# Side-chain swaps in a minibinder for a Treponema anti-anti-sigma factor

The target is an anti-anti-sigma regulatory factor (antagonist of anti-sigma factor) from an unclassified Treponema.

Target sequence: MTIEQQRIDDTLYVKVIGKLDTNTSPDLEKFLNENFINARIILCHKLILDLSEVPYISSAGLRVIIQVFKAVAAKAASGLSFEIRNPSEFCMQVFETIGATAFLKITV

Starting binder: MLDEFERLARRFLRVQAADGDDNPPEEIADLMVDIYPLYLASLGRPPEESPAALRRRFLRLVRRARA

Computed backbone of the complex, before any changes:
């Protein structure tokens, strides 16, 4: 699994390439915590997570998505926001099946 | 609402099992305890059961699905 990032103004664009499973999801969790959620210097208030190159997401990967959502929601008064962009067909089906589309902000 | 969510969860678990998801049942149950209140809140509804009761129920569901 590869993580690509680009900061433009107040937005951190993070693209995930490869499976999000028990083996890989800890790397994404650590990356997002260190570079966005709990960054020592807040450079970006908006996270866009691109899942277009994620062909599989397991329950472990889904947990990371939910924890990021909760952490950002807890800091919404500080202006933080979180958006999922272009999830793969598989990722979209997972979100829909477990009812997460009801609260996750997803753009295509 | 809980019956409807459990139907969604069973479908999710069948797909995850077919794909070889090896996450422990306890962690999957905890994930469902996190998602269910968020799902209900988006529908304007409070959960009727305690988190502990939800966890016991979801853990049973996950263990049966992976048996």
């Amino acid at each position: 699994m590869t993580i690509e990032q680009q900061r433009i103004d107040d937005t951190l664009y993070v693209k995930v390439i490869g499976k999000l499973d028990t083996n890989t999801s800890p790397d994404l969790e650590k990356f997002l915590n260190e570079n966005f959620i709990n960054a020592r210097i807040i450079l970006c208030h908006k996270l866009i997570l691109d899942l277009s190159e994620v062909p599989y997401i397991s329950s472990a990967g889904l947990r990371v998505i939910i924890q990021v959502f909760k952490a950002v929601a807890a800091k919404a008064a500080s202006g933080l926001s979180f958006e999922i962009r272009n999830p793969s067909e598989f990722c979209m089906q997972v979100f829909e099946t477990i009812g997460a589309t009801a609260f996750l902000k997803i753009t295509v | 609402m809980l019956d409807e969510f459990e139907r969604l969860a069973r479908r999710f678990l069948r797909v995850q099992a077919a794909d070889g998801d090896d996450n422990p049942p306890e962690e999957i149950a905890d994930l469902m305890v996190d998602i269910y209140p968020l799902y209900l809140a988006s529908l304007g509804r409070p959960p009727e059961e305690s988190p502990a009761a939800l966890r016991r129920r979801f853990l049973r569901l996950v263990r049966r699905a992976r048996a």

All structures and binding outcomes here are computer predictions, not measurements.

## Step 1: Gln16Ile and Asn23Thr

Swapping the binder's glutamine 16 to isoleucine and asparagine 23 to threonine is expected to enhance affinity. In helix 1, Gln16 lies against the target's Ser58 and hydrogen-bonds to the Ser59 backbone, whereas isoleucine only grazes the surface. In the following loop, Thr23 trades asparagine's bond to target Ser59 for packing against Ser59 and Ala60 and a bond to the Ala60 backbone. That closer fit may explain the gain, though neither swap is tested alone. This design becomes the reference.

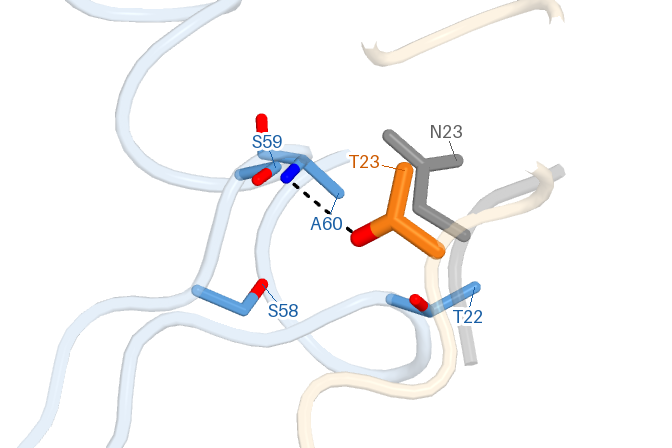
Asn23Thr beside target Thr22, Ser58, Ser59 and Ala60, with the old side chain in gray, the new one in orange and target residues in blue. Throughout, dashed lines are the polar contacts of just the one model drawn; the text goes by what most predictions agree on, which may be fewer bonds.

## Step 2: Phe12Tyr and Asp34Tyr

With phenylalanine 12 to tyrosine and aspartate 34 to tyrosine, the binder ranks worse. Tyr12, in helix 1, gains a hydrogen bond to the target's Ser59 but leaves Leu62 and Val94. Tyr34, in helix 2, rests against target Ile66 and Lys70 but cannot keep aspartate's salt bridge to that lysine, a plausible cost. The reference stands.

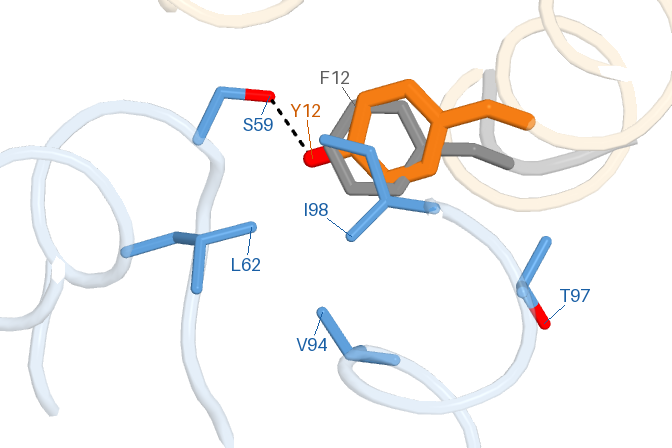
Phe12Tyr among target Ser59, Leu62, Val94, Thr97 and Ile98.

## Step 3: Phe5Val and Asp21His

Changing phenylalanine 5 to valine and aspartate 21 to histidine is predicted to destabilize the complex greatly. In helix 1, Phe5 reaches the target's Ile98. In the loop, Asp21 nestles against target Ser58 and Ser59, hydrogen-bonding to the latter's side chain and backbone. Neither replacement holds a lasting contact, so either could be responsible, and both are dropped.

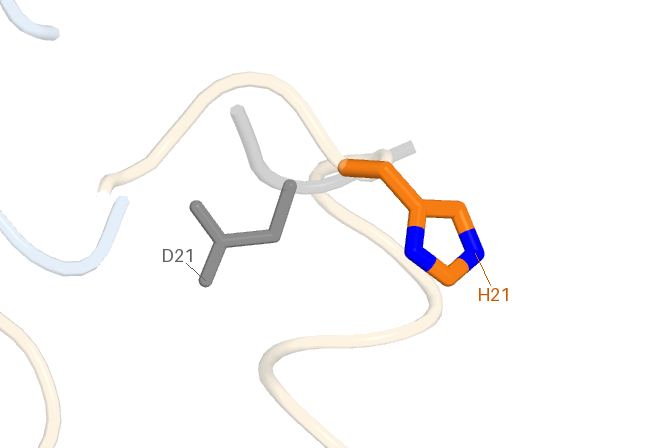
Asp21His, with the old binder overlaid on the new pose and no target residue near enough to draw.

## Step 4: Val15Ile and Arg60Ala

Valine 15 to isoleucine, together with arginine 60 to alanine, is predicted to be neutral. The longer side chain in helix 1 keeps the target's Phe90 and Gln93 and adds Thr97, to no apparent benefit. Binder position 60, in helix 3, has no stable target contact in either form. The reference is unchanged.

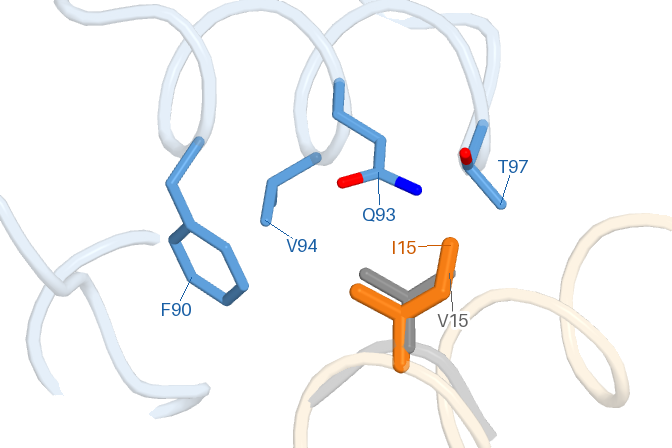
Val15Ile beside target Phe90, Gln93, Val94 and Thr97.

## Step 5: Phe5Arg and Asp19Ser

Swapping phenylalanine 5 to arginine and aspartate 19 to serine is expected to hurt badly. Ser19, at the end of helix 1, keeps the target's Tyr56 and adds Phe90. Arg5, however, abandons target Ile98, and the binder's Phe12 slips off Ser59 and Val94. Phe5 may therefore help seat the whole helix. Neither swap is kept.

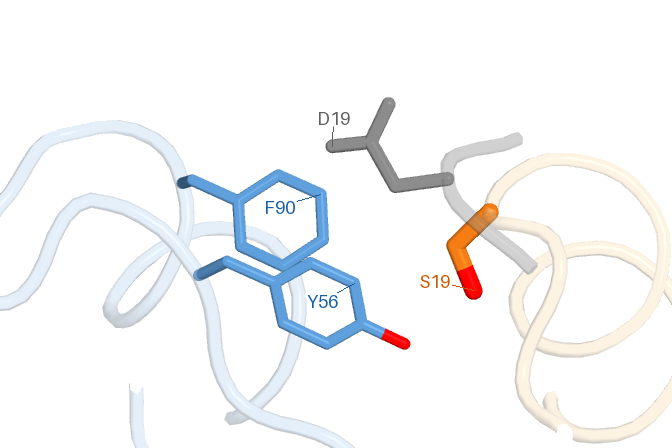
Asp19Ser next to target Tyr56 and Phe90.

## Step 6: Phe12Tyr and Asp19Lys

Phenylalanine 12 to tyrosine, now with aspartate 19 to lysine, is predicted to be beneficial. Tyr12 hydrogen-bonds to the target's Ser59 while staying on Leu62 and Ile98. Lys19 touches both target Tyr56 and Phe90, where aspartate reaches only Tyr56; its long, positively tipped chain should suit aromatic rings. The binder's Asp30 also gains a salt bridge to target Arg63. Tyr12 appears in the poorer design of step 2 as well, so its companion swap evidently matters. This becomes the reference.

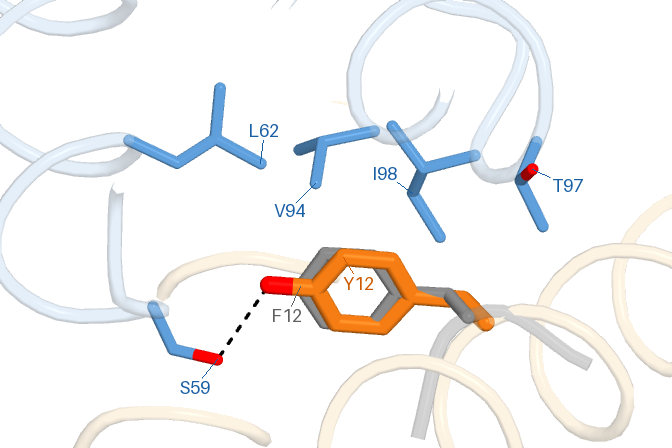
Phe12Tyr with target Ser59, Leu62, Val94, Thr97 and Ile98.

## Step 7: Ala9Phe and Ile35Trp

The binder ranks far worse with alanine 9 to phenylalanine and isoleucine 35 to tryptophan. Phe9, in helix 1, presses on the target's Ile98, which alanine just brushes. Trp35, in helix 2, retains target Ile66, Ile98 and Phe103, adds Ala100 and bonds to the Ile98 backbone. Yet the binder's Phe5, Arg11 and Tyr39 lose contacts, suggesting that the added bulk displaces its neighbors. The reference stays.

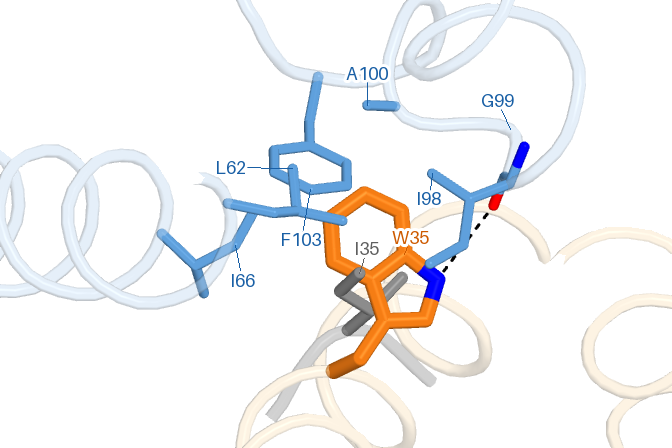
Ile35Trp among target Leu62, Ile66, Ile98, Gly99, Ala100 and Phe103.

## Step 8: Leu8Arg and Glu49Ala

Leucine 8 to arginine and glutamate 49 to alanine leave predicted affinity about the same. In helix 1, leucine skims the target's Thr97 to Gly99; arginine lies along them and bonds to the Glu96 and Thr97 backbone. The binder's Phe5 and Arg11 lose their contacts, perhaps offsetting this. Loop position 49 engages the target in neither form. The swaps are not retained.

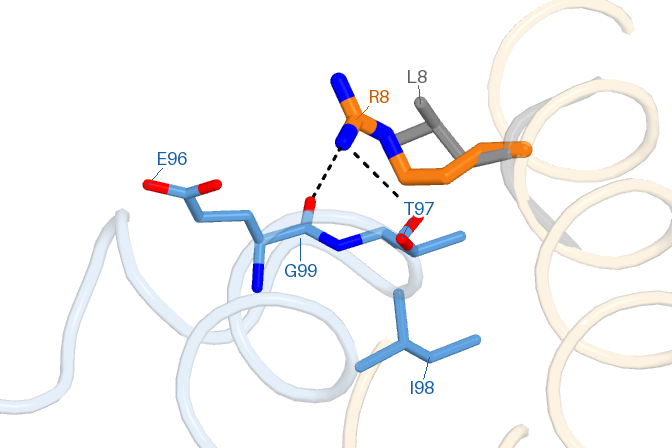
Leu8Arg alongside target Glu96, Thr97, Ile98 and Gly99.

## Step 9: Asp21Ser and Asp22Phe

Changing aspartate 21 to serine and aspartate 22 to phenylalanine is expected to reduce affinity sharply. Ser21 bonds to the target's Tyr56 instead of Ser59, and the binder's Tyr12 and Thr23 also let go of Ser59. Phe22 finds no partner, where aspartate lightly touches target Thr22. The loop seems to depend on the Asp21 carboxylate as an anchor. Both aspartates remain.

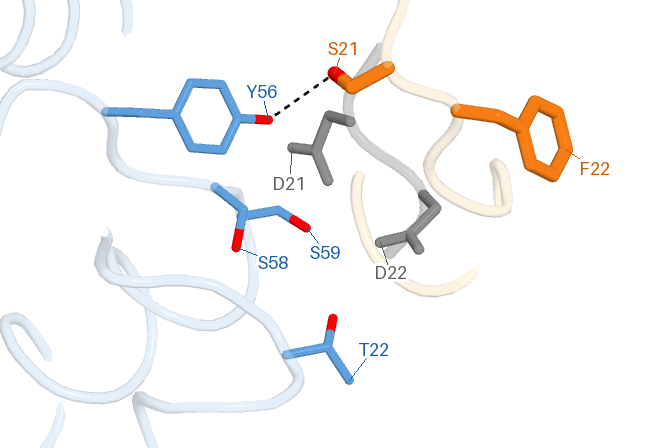
Asp21Ser and Asp22Phe near target Thr22, Tyr56, Ser58 and Ser59.

## Step 10: Leu31Ile and Tyr39Leu

Leucine 31 to isoleucine plus tyrosine 39 to leucine ranks level with the reference, which stays. Both sit in helix 2. Ile31 keeps the target's Ser59, Leu62 and Arg63 but loses Ile66, while Leu39 keeps Gly99 and exchanges Ala102 for Phe103. These positions appear to accept some variation in hydrophobic shape.

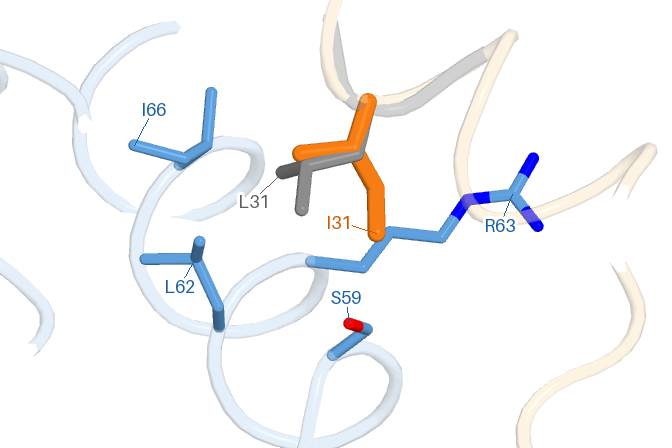
Leu31Ile against target Ser59, Leu62, Arg63 and Ile66.

## Step 11: Ala9Val and Leu38Ser

Swapping alanine 9 to valine and leucine 38 to serine is predicted to make little difference. Val9, like alanine, hardly meets the target's Ile98. Ser38, in helix 2, gives up target Phe69 and Lys70 and keeps Phe103. New packing of the binder's Leu8 and Met32 on Ile98 may compensate. The reference holds.

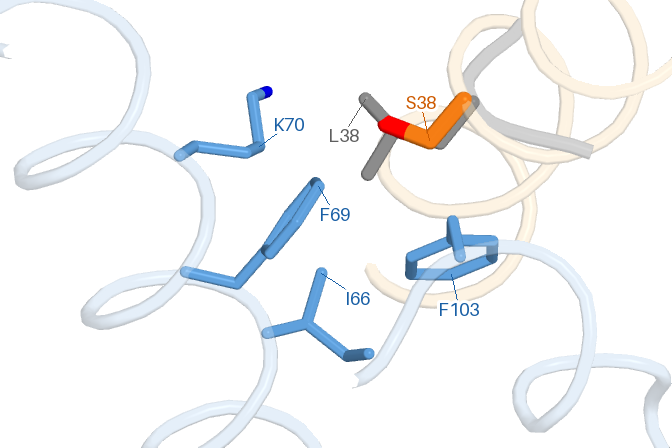
Leu38Ser near target Ile66, Phe69, Lys70 and Phe103.

## Step 12: Tyr12Phe and Leu38Ile

Reverting tyrosine 12 to phenylalanine while changing leucine 38 to isoleucine is expected to hurt. Phe12 regains the target's Val94 but has no hydroxyl to offer Ser59. Ile38 touches the same target residues as leucine. The lost hydrogen bond is a reasonable suspect, although isoleucine's branching could also suit the helix less well. Tyr12 and Leu38 stay.

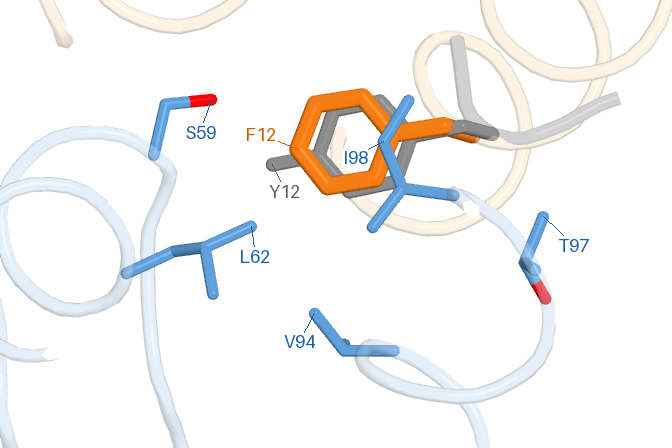
Tyr12Phe among target Ser59, Leu62, Val94, Thr97 and Ile98.

## Step 13: Asp30Tyr and Ser42Trp

Aspartate 30 to tyrosine with serine 42 to tryptophan is predicted to be deleterious. In helix 2, Tyr30 replaces the salt bridge to the target's Arg63 with simple packing. Trp42 stays on target Ala102 and adds a bond to its backbone. As in step 2, an aromatic ring may be a poor substitute for a charge pair. The reference is kept.

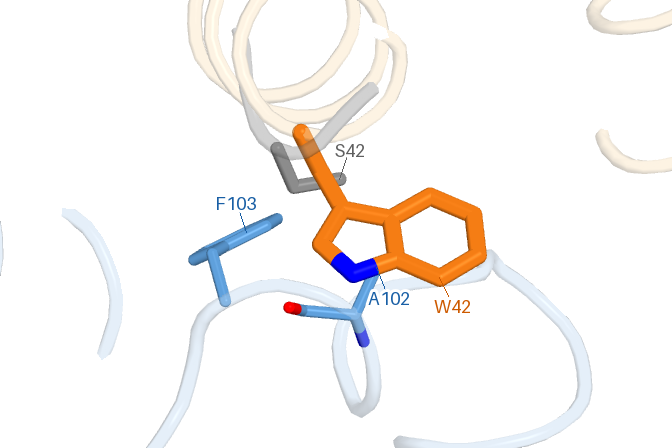
Ser42Trp beside target Ala102 and Phe103.

## Step 14: Asp21Thr and Leu31His

Changing aspartate 21 to threonine and leucine 31 to histidine ranks far worse. The binder cannot be placed reliably, so its new contacts are unknown. The swaps remove both the carboxylate bonded to the target's Ser59 and the leucine lying across Ser59, Leu62, Arg63 and Ile66, and either loss could matter. Neither is adopted.

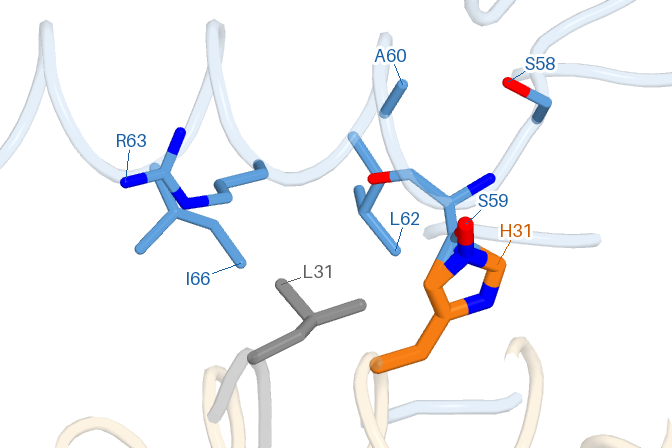
Leu31His in relation to target Ser58, Ser59, Ala60, Leu62, Arg63 and Ile66.

## Step 15: Leu31Ile and Ile35Tyr

Together, leucine 31 to isoleucine and isoleucine 35 to tyrosine are predicted to destabilize the complex severely. Tyr35 keeps isoleucine's partners and bonds to the backbone of the target's Ile98 and Ala100, but Ile31 loses Leu62 and Ile66, and the binder's Phe5, Thr23 and Ile28 shed contacts. Since Ile31 is tolerated in step 10, the large ring at 35 is the likelier cause. The reference stands.

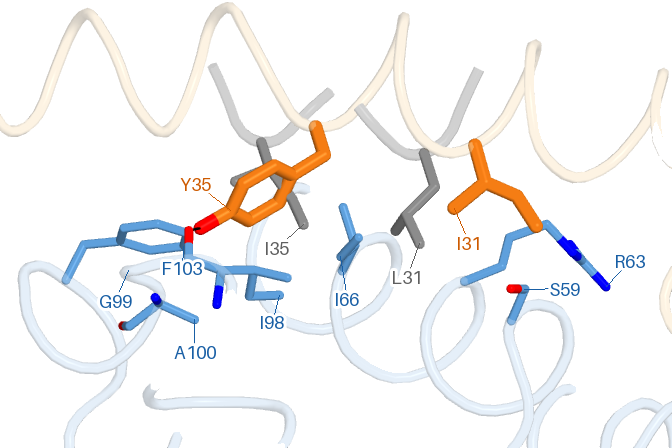
Ile35Tyr and Leu31Ile with target Ser59, Arg63, Ile66, Ile98, Gly99, Ala100 and Phe103.

## Step 16: Phe5Arg and Lys19Ile

Phenylalanine 5 to arginine, paired with lysine 19 to isoleucine, is expected to reduce affinity greatly. Ile19 preserves contact with the target's Tyr56 and Phe90 and adds Ser58. Arg5 again leaves target Ile98, and the binder's Tyr12 comes off Leu62. The echo of step 5 points toward position 5. Both swaps are discarded.

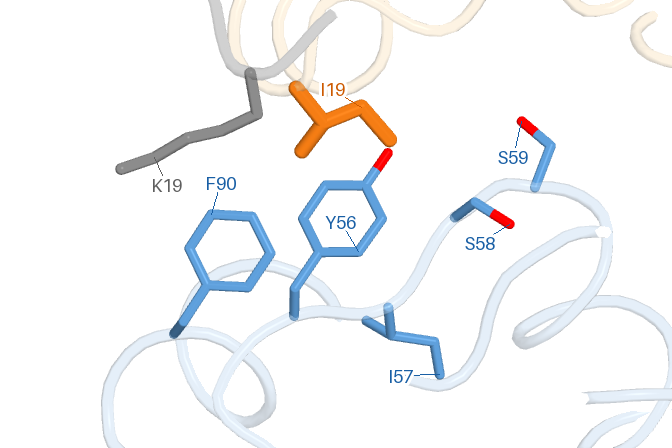
Lys19Ile near target Tyr56, Ile57, Ser58, Ser59 and Phe90.

## Step 17: Lys19Pro and Thr23Ser

With lysine 19 to proline and threonine 23 to serine, the design ranks much worse. Pro19 still meets the target's Tyr56 and Phe90, but proline may distort the end of helix 1. Ser23 keeps the bond to the target's Ala60 backbone yet, lacking threonine's methyl group, no longer packs against Ser59 and Ala60. The reference is unchanged.

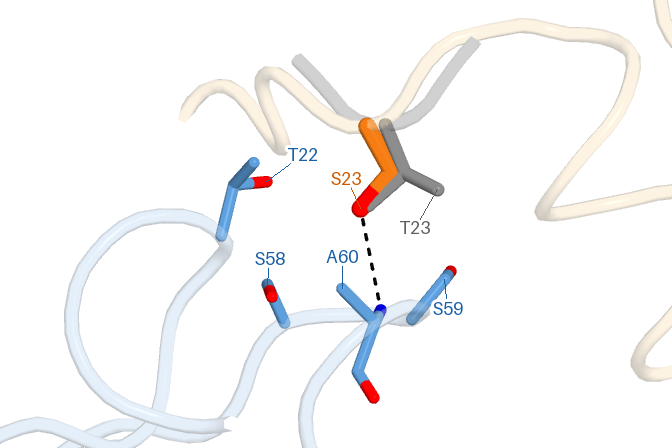
Thr23Ser beside target Thr22, Ser58, Ser59 and Ala60.

## Step 18: Phe5Leu and Gly20Leu

Swapping phenylalanine 5 to leucine and glycine 20 to leucine is predicted to be strongly deleterious. Though hydrophobic, Leu5 fails to hold the target's Ile98. Leu20, like glycine, only skims target Tyr56, and the binder's Lys19 loses that ring, possibly because the loop needs glycine's flexibility. Neither swap is kept.

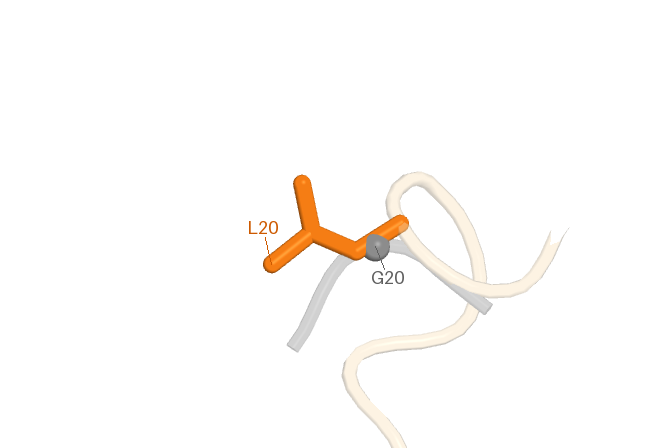
Gly20Leu, with no target residue close enough to show.

## The resulting design

The best design is the reference from step 6, carrying Tyr12, Ile16, Lys19 and Thr23. It ranks far better than the starting binder, and its interface is predicted with confidence.

Final binder: MLDEFERLARRYLRVIAAKGDDTPPEEIADLMVDIYPLYLASLGRPPEESPAALRRRFLRLVRRARA

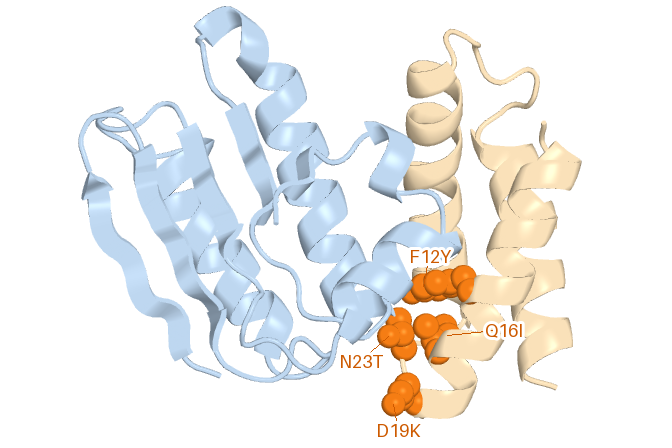
The final complex, with the target in pale blue, the binder in pale orange and side chains that differ from the start as orange spheres.

## What the target wants

Because the swaps come in pairs, preferences at single positions are inferences. Around the target's Ser59 and Ala60, the predictions favor precise polar contacts: aspartate at binder position 21, threonine at 23 and tyrosine at 12, whose ring also covers target Leu62 and Ile98. Lysine at binder position 19 suits the target's Tyr56 and Phe90.

Across the hydrophobic patch of target Leu62, Ile66, Ile98 and Phe103, they favor medium aliphatic side chains at binder positions 31 and 35, with phenylalanine at 5. Every design replacing Phe5 ranks far worse, though step 8 shows that its Ile98 contact alone does not explain why. At the edge, they favor the binder's Asp30 and Asp34 opposite target Arg63 and Lys70. Binder positions 8, 15, 38 and 39 appear more forgiving.

The predictions argue against replacing the binder's Phe5 or Asp21, placing large rings at 35 or trading salt bridges for aromatics, and, less directly, against proline at 19 or bulk at 20. They favor new contacts that leave the existing ones seated.